Q: The target is a bacterial Nudix hydrolase domain-containing protein: MSGDPAPRLGVGAFIRDAEGRLLLVQRRREPEAGHWGLPGGKVDFGETVEAAVRREIEEELGVELRLDGLLCLVDQIDRAAGSHWVAPVYLAAIAAGEPVNREPAALAAIGWFATDALPQPLTLATRVALEAAG

The starting design is an 85-residue minibinder: MSPEERKELRIEAMYRIFQRFFREEFGIEVTDENVLELMDKFAEEIFKFPKSLNLSPQELEEFWDAFDDMISEMRRREKAREAAQ

Predicted complex (target, then binder):
């Protein structure tokens, strides 16, 4: 491996149901292990960010998304862990399927939460997205 | 080496690592047909496995990247098998 480290490109989904509850996943891995966060993942080489968010959510949760637009862009910098991600976050709803945890080695739990009763602790990206959503 | 060829090599290496892990720890032969079920059933053991490898933080990130790429590829193969039936 040569060259300087570079930020990595992620993507996240801000998924709400008809009651306005937010779909969150609990991370097993660093950074932010144990935190509740937005489902998502990395953007593959040659893949658009919209394709990436659809693919990641299908892989992790087994559902098809309707994307409703870009909500925000999150800078996820953790100098102690040596981690730097930039992630667009999309507003979304489930178009088909019922979410299940399809990646239990990565995700400890999934759940729907009312925005006035969110689990703790939350990832940085989730806090930024909640602020952007108002 | 192209980004695609490097990704393929990482997937193959990760697959061999988990074949050895399952053989040695559980006496199970990993195949394309059972790998996703095994990753689901043994999720806790898989999560804990790289702790035994004495990896740096960067090496651990690379390990999980390769693992995730392997899982994606196995799901793609599963879908292809289902479509062919």
């Amino acid at each position: 491996m040569s060259g300087d480290p570079a930020p990595r490109l992620g993507v996240g989904a801000f998924i709400r149901d008809a009651e306005g509850r937010l779909l969150l996943v609990q991370r097993r891995r660093e950074p932010e292990a144990g935190h509740w966060g937005l489902p998502g993942g990395k953007v593959d080489f040659g893949e658009t960010v919209e394709a990436a968010v659809r693919r990641e959510i299908e892989e992790e949760l087994g559902v098809e998304l309707r994307l409703d637009g870009l909500l925000c862009l999150v800078d996820q910098i953790d100098r102690a862990a040596g981690s730097h991600w930039v992630a667009p976050v999309y507003l979304a709803a489930i178009a088909a399927g019922e979410p299940v945890n399809r990646e239990p080695a990565a995700l400890a739990a999934i759940g729907w939460f009312a925005t006035d009763a969110l689990p703790q602790p939350l990832t940085l990206a989730t806090r930024v997205a909640l602020e952007a959503a108002g | 080496m192209s980004p695609e060829e490097r990704k393929e090599l990482r997937i193959e290496a990760m697959y061999r690592i988990f074949q050895r892990f399952f053989r040695e720890e559980f006496g199970i032969e990993v195949t394309d047909e059972n790998v996703l079920e095994l990753m689901d059933k043994f999720a806790e053991e898989i999560f804990k496995f790289p702790k035994s490898l004495n990896l740096s933080p960067q090496e651990l990130e690379e390990f999980w990247d390769a693992f995730d790429d392997m899982i994606s590829e196995m799901r793609r193969r599963e879908k292809a098998r289902e479509a062919a039936q």

Where do they meet?

A: All structures and binding effects here are computed, not measured. Binder helix 2 lies against target loops bearing Arg28, Arg29, Pro104 and Ala105. Helix 3 shares that patch and extends across the target's charged Arg8, Lys42, Glu58, Glu59 and Arg102. From helix 1, Lys7 reaches target Asp44. Each mutant is made from and compared with the best design so far, the incumbent.

Q: What do F47E and K48Q in helix 2 do?

A: The mutant comes out behind in the prediction. Phe47 rests against target Arg28 and Arg29, whereas glutamate keeps only Arg28 and forms no salt bridge. Position 48 has no steady contact either way. A flat ring may suit these arginines better than an opposite charge does.

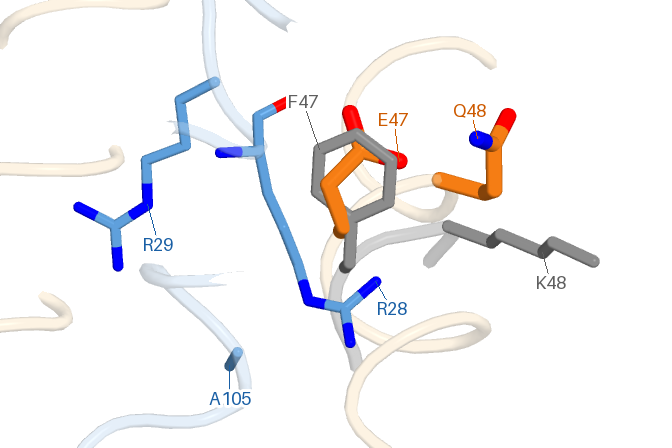
F47E and K48Q near target Arg28, Arg29 and Ala105, with old side chains gray, new ones orange and target residues blue. In every panel, a dashed line is a polar contact in that particular model; the text follows the consensus of the predictions, so the two can differ.

Q: And W64Q with D68W, in helix 3?

A: The modelled interaction gets much weaker. In the incumbent, Trp64 leans on target Arg29 while Asp68 pairs with its charge. The mutant cannot be placed reliably, so its contacts are unknown, but removing both partners of that arginine is a plausible cause.

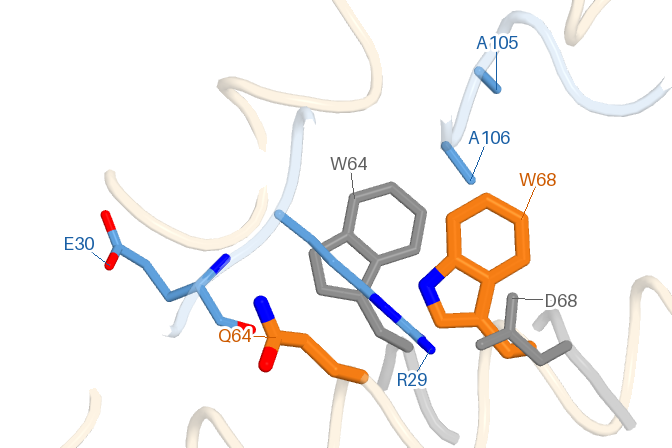
W64Q and D68W with target Arg29, Glu30, Ala105 and Ala106.

Q: How about F67A and K79G, on the same helix?

A: This is a far poorer predicted binder. Phe67 loses its nonpolar contact with target Ala105, and Lys79 its salt bridge to target Glu58. Neither small replacement holds on to the target, and glycine may also loosen the helix. Either swap could be responsible.

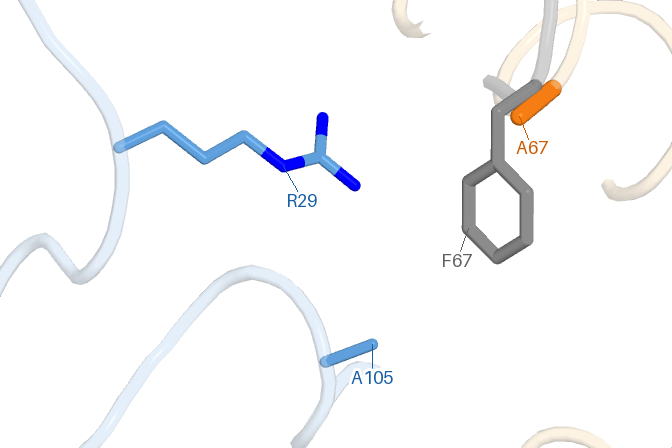
F67A with target Arg29 and Ala105.

Q: What does D69T do alone?

A: It is inferior by the score. Asp69 in helix 3 bridges to target Lys42, though it sits near the target's like-charged Asp44. Threonine engages neither, and the bridges from binder Lys7 to target Asp44 and binder Asp65 to target Arg8 also vanish. The attraction apparently outweighs the repulsion.

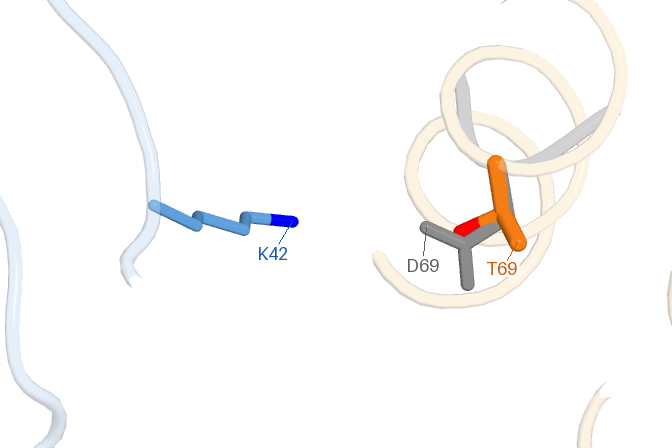
D69T with target Lys42.

Q: What about R75P with K79R?

A: The prediction puts it far behind, with no dependable placement. Arg75 had hydrogen-bonded to the backbone of target Arg102, and Lys79 had paired with target Glu58. Arginine preserves the charge at 79, so proline disrupting helix 3 is the likelier, though unisolated, cause.

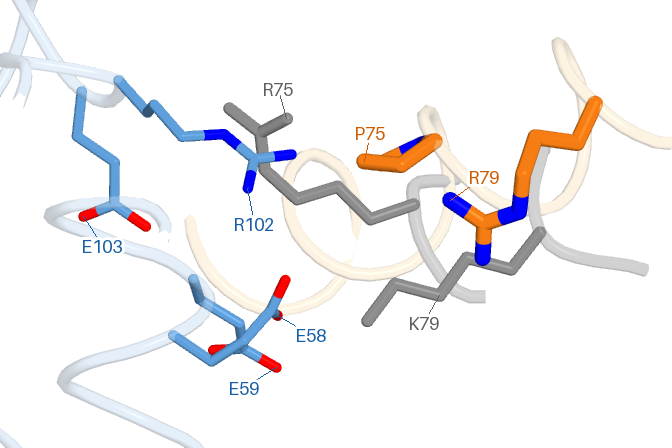
R75P and K79R with target Glu58, Glu59, Arg102 and Glu103.

Q: And F67I with K79E?

A: The modelled interaction is much weaker. Isoleucine gives up the ring's contact with target Ala105 and only grazes target Arg29. Glu79 faces target Glu58 with a like charge, turning attraction into probable repulsion. New packing between binder Glu61 and target Arg8 evidently does not compensate.

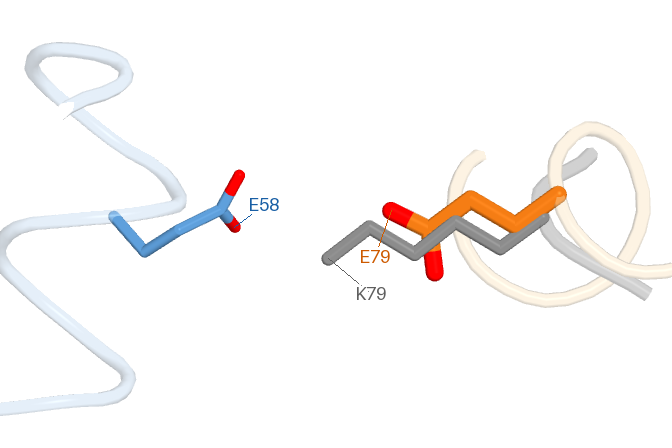
K79E with target Glu58.

Q: What happens with I46V in helix 2?

A: It makes a far poorer predicted binder. Ile46 reaches target Ala105, and valine, one carbon shorter, does not. Binder Ala43 also leaves target Pro104 and Phe47 leaves target Arg29, while binder Met39 settles against target Glu103 and Pro104. That suggests Ile46 helps seat the whole helix.

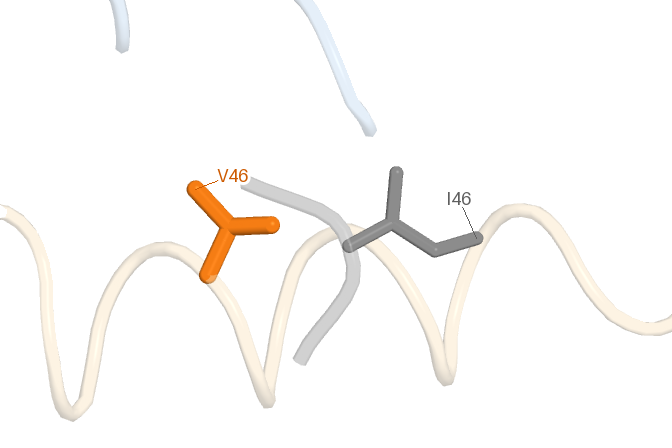
I46V, with the old binder laid onto the new pose and no target residue close enough to draw.

Q: How do E25R and A43G fare?

A: They come out ahead in the prediction, and both enter the incumbent. Position 25 in helix 1 has no steady contact before or after. Ala43 pressed against target Pro104 and Ala105, which glycine merely brushes. Binder Phe47 now reaches Ala105, and Glu44 trades its salt bridge with target Arg28 for packing. Removing the methyl group may let helix 2 settle differently, though Arg25 could contribute.

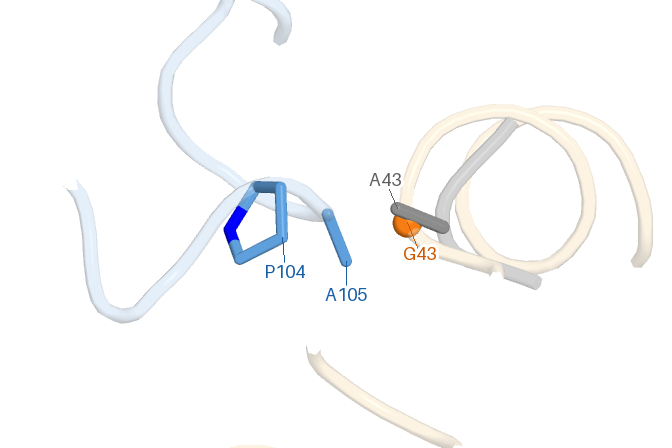
A43G with target Pro104 and Ala105.

Q: What about E8M with D40E?

A: The modelled interaction gets stronger, so both swaps carry forward. Asp40 in helix 2 only skimmed target Asn101, Arg102 and Pro104. The longer glutamate lies against Arg102 and forms a salt bridge with it. That reach is the likely explanation, since binder position 8 holds no steady contact in either form.

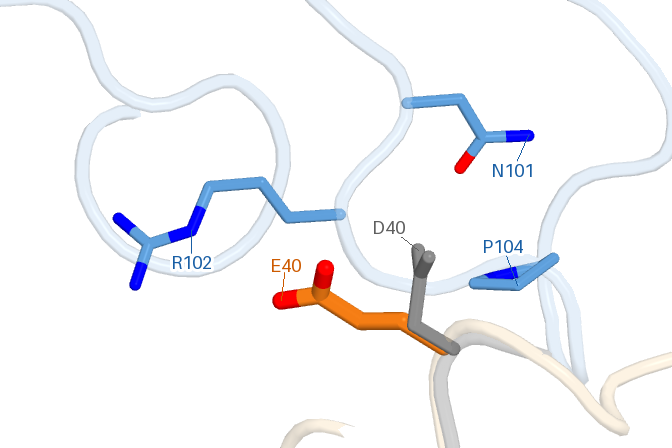
D40E with target Asn101, Arg102 and Pro104.

Q: And E61D with F67Y, in helix 3?

A: The prediction is about level, and the incumbent stays. Tyrosine keeps the ring against target Ala105, while the shorter aspartate loses Glu61's bridge to target Arg8. Either that bridge is dispensable or the swaps offset each other.

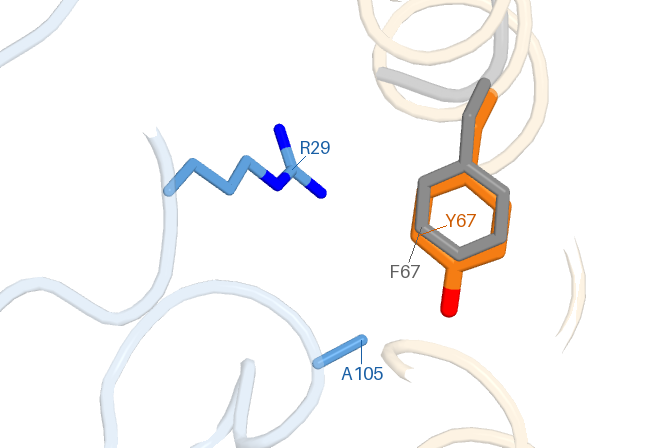
F67Y with target Arg29 and Ala105.

Q: What do M39V and G43Y do in helix 2?

A: This mutant is far inferior by the score. Valine drops Met39's light touch on target Pro104. Tyr43 lies against target Arg28, Pro104 and Ala105, and binder Pro3 and Lys7 pick up target Phe45 and Asp44. However, Glu40 loses its bridge to target Arg102, and Glu44 and Ile46 their packing against Arg28 and Ala105. The bulky ring may wedge the helix out of position.

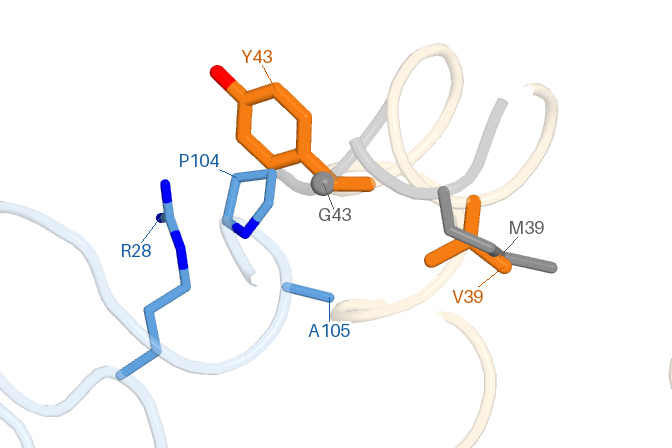
G43Y and M39V with target Arg28, Pro104 and Ala105.

Q: How about E61F with D68Q?

A: It falls far behind in the prediction, and its placement is uncertain. The swaps remove the acids that paired with target Arg8 and Arg29. Since an earlier mutant tolerated losing Glu61's bridge, suspicion falls on Asp68's removal, although phenylalanine's bulk could matter too.

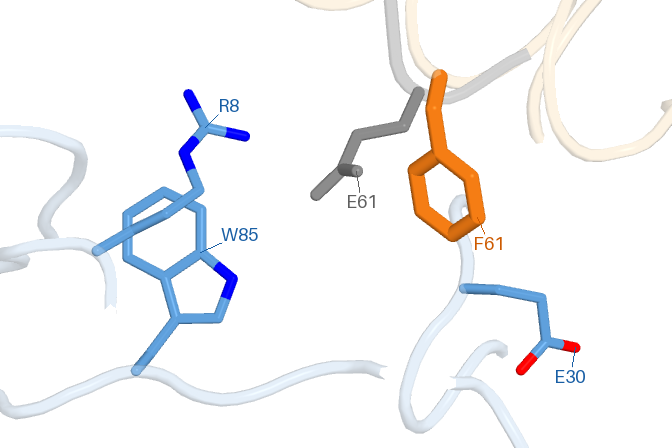
E61F, with the mutant laid onto the earlier design's pose beside target Arg8, Glu30 and Trp85.

Q: What does M14A in helix 1 change?

A: Predicted binding is essentially unchanged, and the swap is not kept. Neither side chain steadily contacts the target. Elsewhere, binder Met39 gains packing with target Glu103 and Pro104 while Phe67 loses target Ala105, shifts that may cancel.

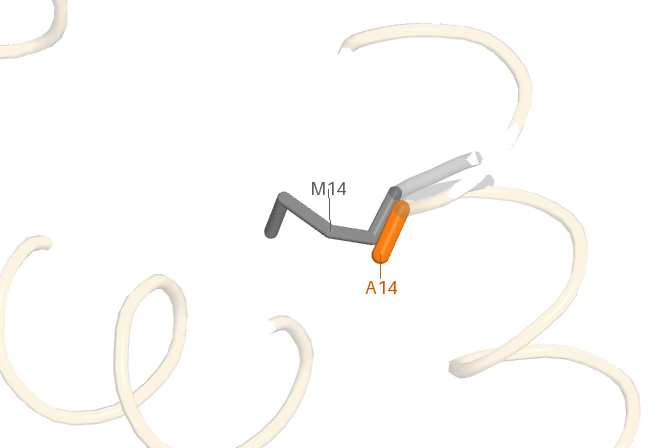
M14A, with no target residue close enough to draw.

Q: And G43A with F67K?

A: The result is a poorer predicted binder. Ala43 again presses on target Pro104 and Ala105. Lys67 exchanges the ring's contact with Ala105 for a bridge to target Glu103, but sits near the target's positive Arg29. Binder Lys7 and Glu44 regain their original bridges, while Glu40's bridge to target Arg102 goes, as does the packing of Glu44 against Arg28 and Phe47 against Ala105. Added salt bridges need not repay what they displace.

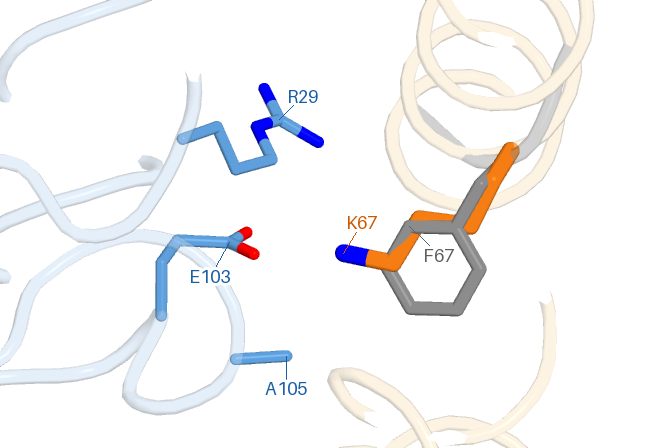
F67K with target Arg29, Glu103 and Ala105.

Q: What happens with M39N?

A: It is superior by the score and becomes the incumbent. Met39 grazed target Pro104, and asparagine lightly touches Arg102, Pro104 and Ala105 on that loop. A compact polar side chain may suit this edge, but such faint contacts do not really explain the gain, especially as binder Phe67 stops resting on Ala105.

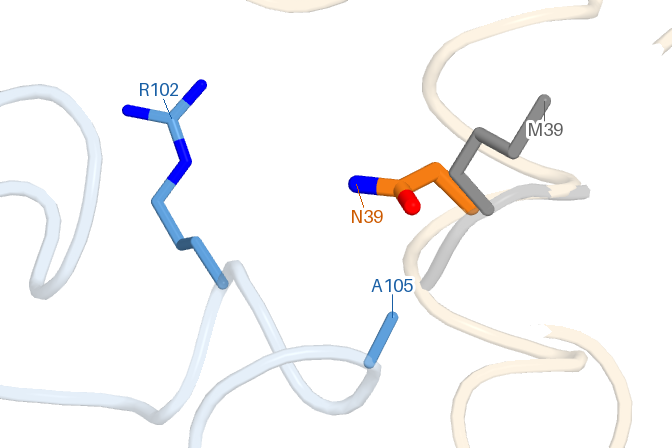
M39N with target Arg102 and Ala105.

Q: How does E82R fare?

A: It roughly ties in the prediction, so Glu82 stays. Near the end of helix 3, neither residue has a steady target partner, which probably explains why reversing the charge matters little.

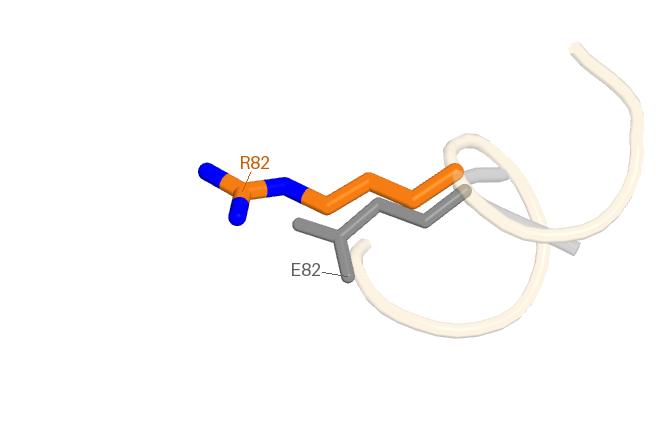
E82R, with no target residue near enough to show.

Q: What about E44Y with S72V?

A: The modelled interaction gets far weaker. Tyrosine still lies against target Arg28, but valine lacks the hydroxyl with which Ser72 in helix 3 hydrogen-bonded to target Glu59, and only brushes it. Binder Glu40 also loses its hold on target Arg102, and Asp65 its bridge to target Arg8. The two swaps' shares cannot be separated.

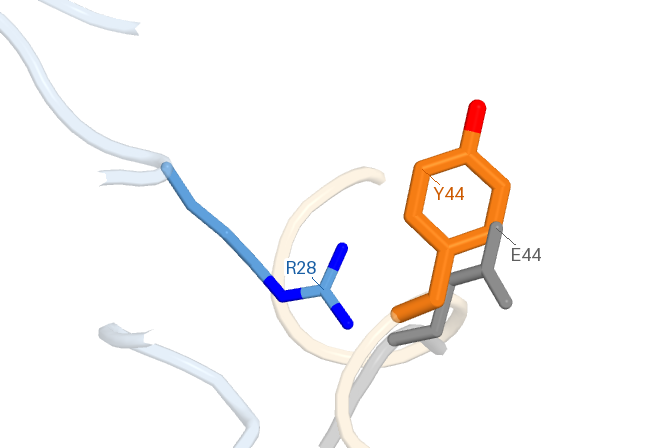
E44Y with target Arg28.

Q: And K51E in helix 2?

A: The mutant is a comparable predicted binder, and the incumbent stands. Neither lysine nor glutamate makes a lasting target contact here, so the charge seems unimportant to the interface.

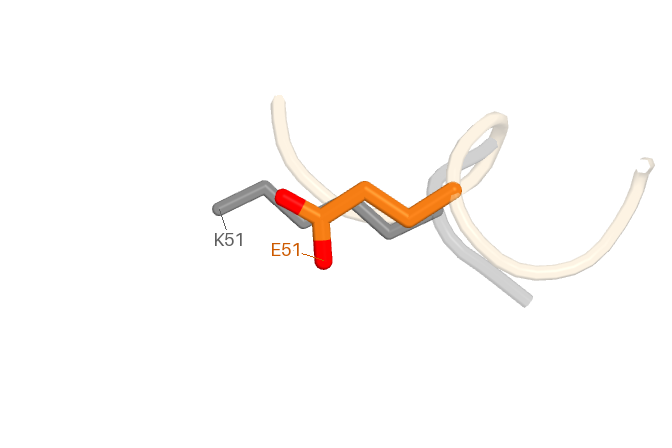
K51E, with no target residue within drawing range.

Q: What do N39G and E44P do?

A: They come out behind in the prediction. Gly39 retains only a faint touch on target Pro104, while Pro44 rests against target Arg28 as glutamate did. The incumbent's salt bridge from Arg75 to target Glu103 disappears. Glycine and proline both tend to destabilize helices, so helix 2 may be disturbed.

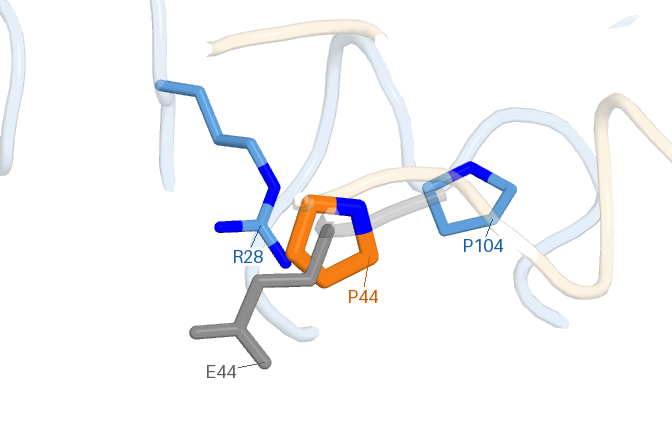
E44P with target Arg28 and Pro104.

Q: Which design is best overall?

A: The incumbent carrying E8M, E25R, M39N, D40E and A43G is a far better predicted binder than the start, with a confidently modelled interface. Its sequence is: MSPEERKMLRIEAMYRIFQRFFRERFGIEVTDENVLELNEKFGEEIFKFPKSLNLSPQELEEFWDAFDDMISEMRRREKAREAAQ

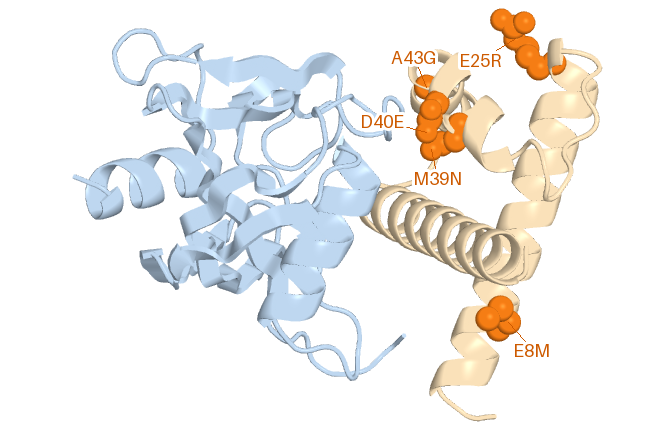
The whole final complex, with the target pale blue, the binder pale orange and side chains that differ from the start as orange spheres.

Q: What does this target want from a binder?

A: On helix 2, the predictions favor Ile46 against target Ala105, an aromatic Phe47 across target Arg28, Arg29 and Ala105, and Glu44 alongside Arg28. They also favor asparagine at 39, minimal bulk at 43 and an acid at 40 long enough to reach target Arg102.

On helix 3, they favor Trp64 and Asp68 around target Arg29, with acids at 65 and 69, and less critically 61, facing the target's Arg8 and Lys42 patch. Farther along, Ser72 offers a hydroxyl to target Glu59, and the positive Arg75 and Lys79 meet target Glu103 and Glu58.

Single swaps argue against shortening Ile46 or removing Asp69's charge. Paired swaps, less conclusively, argue against a large ring at 43, losing the acid at 68 or the hydroxyl at 72, a nonaromatic residue at 67, an acid at 79, and proline within either contacting helix.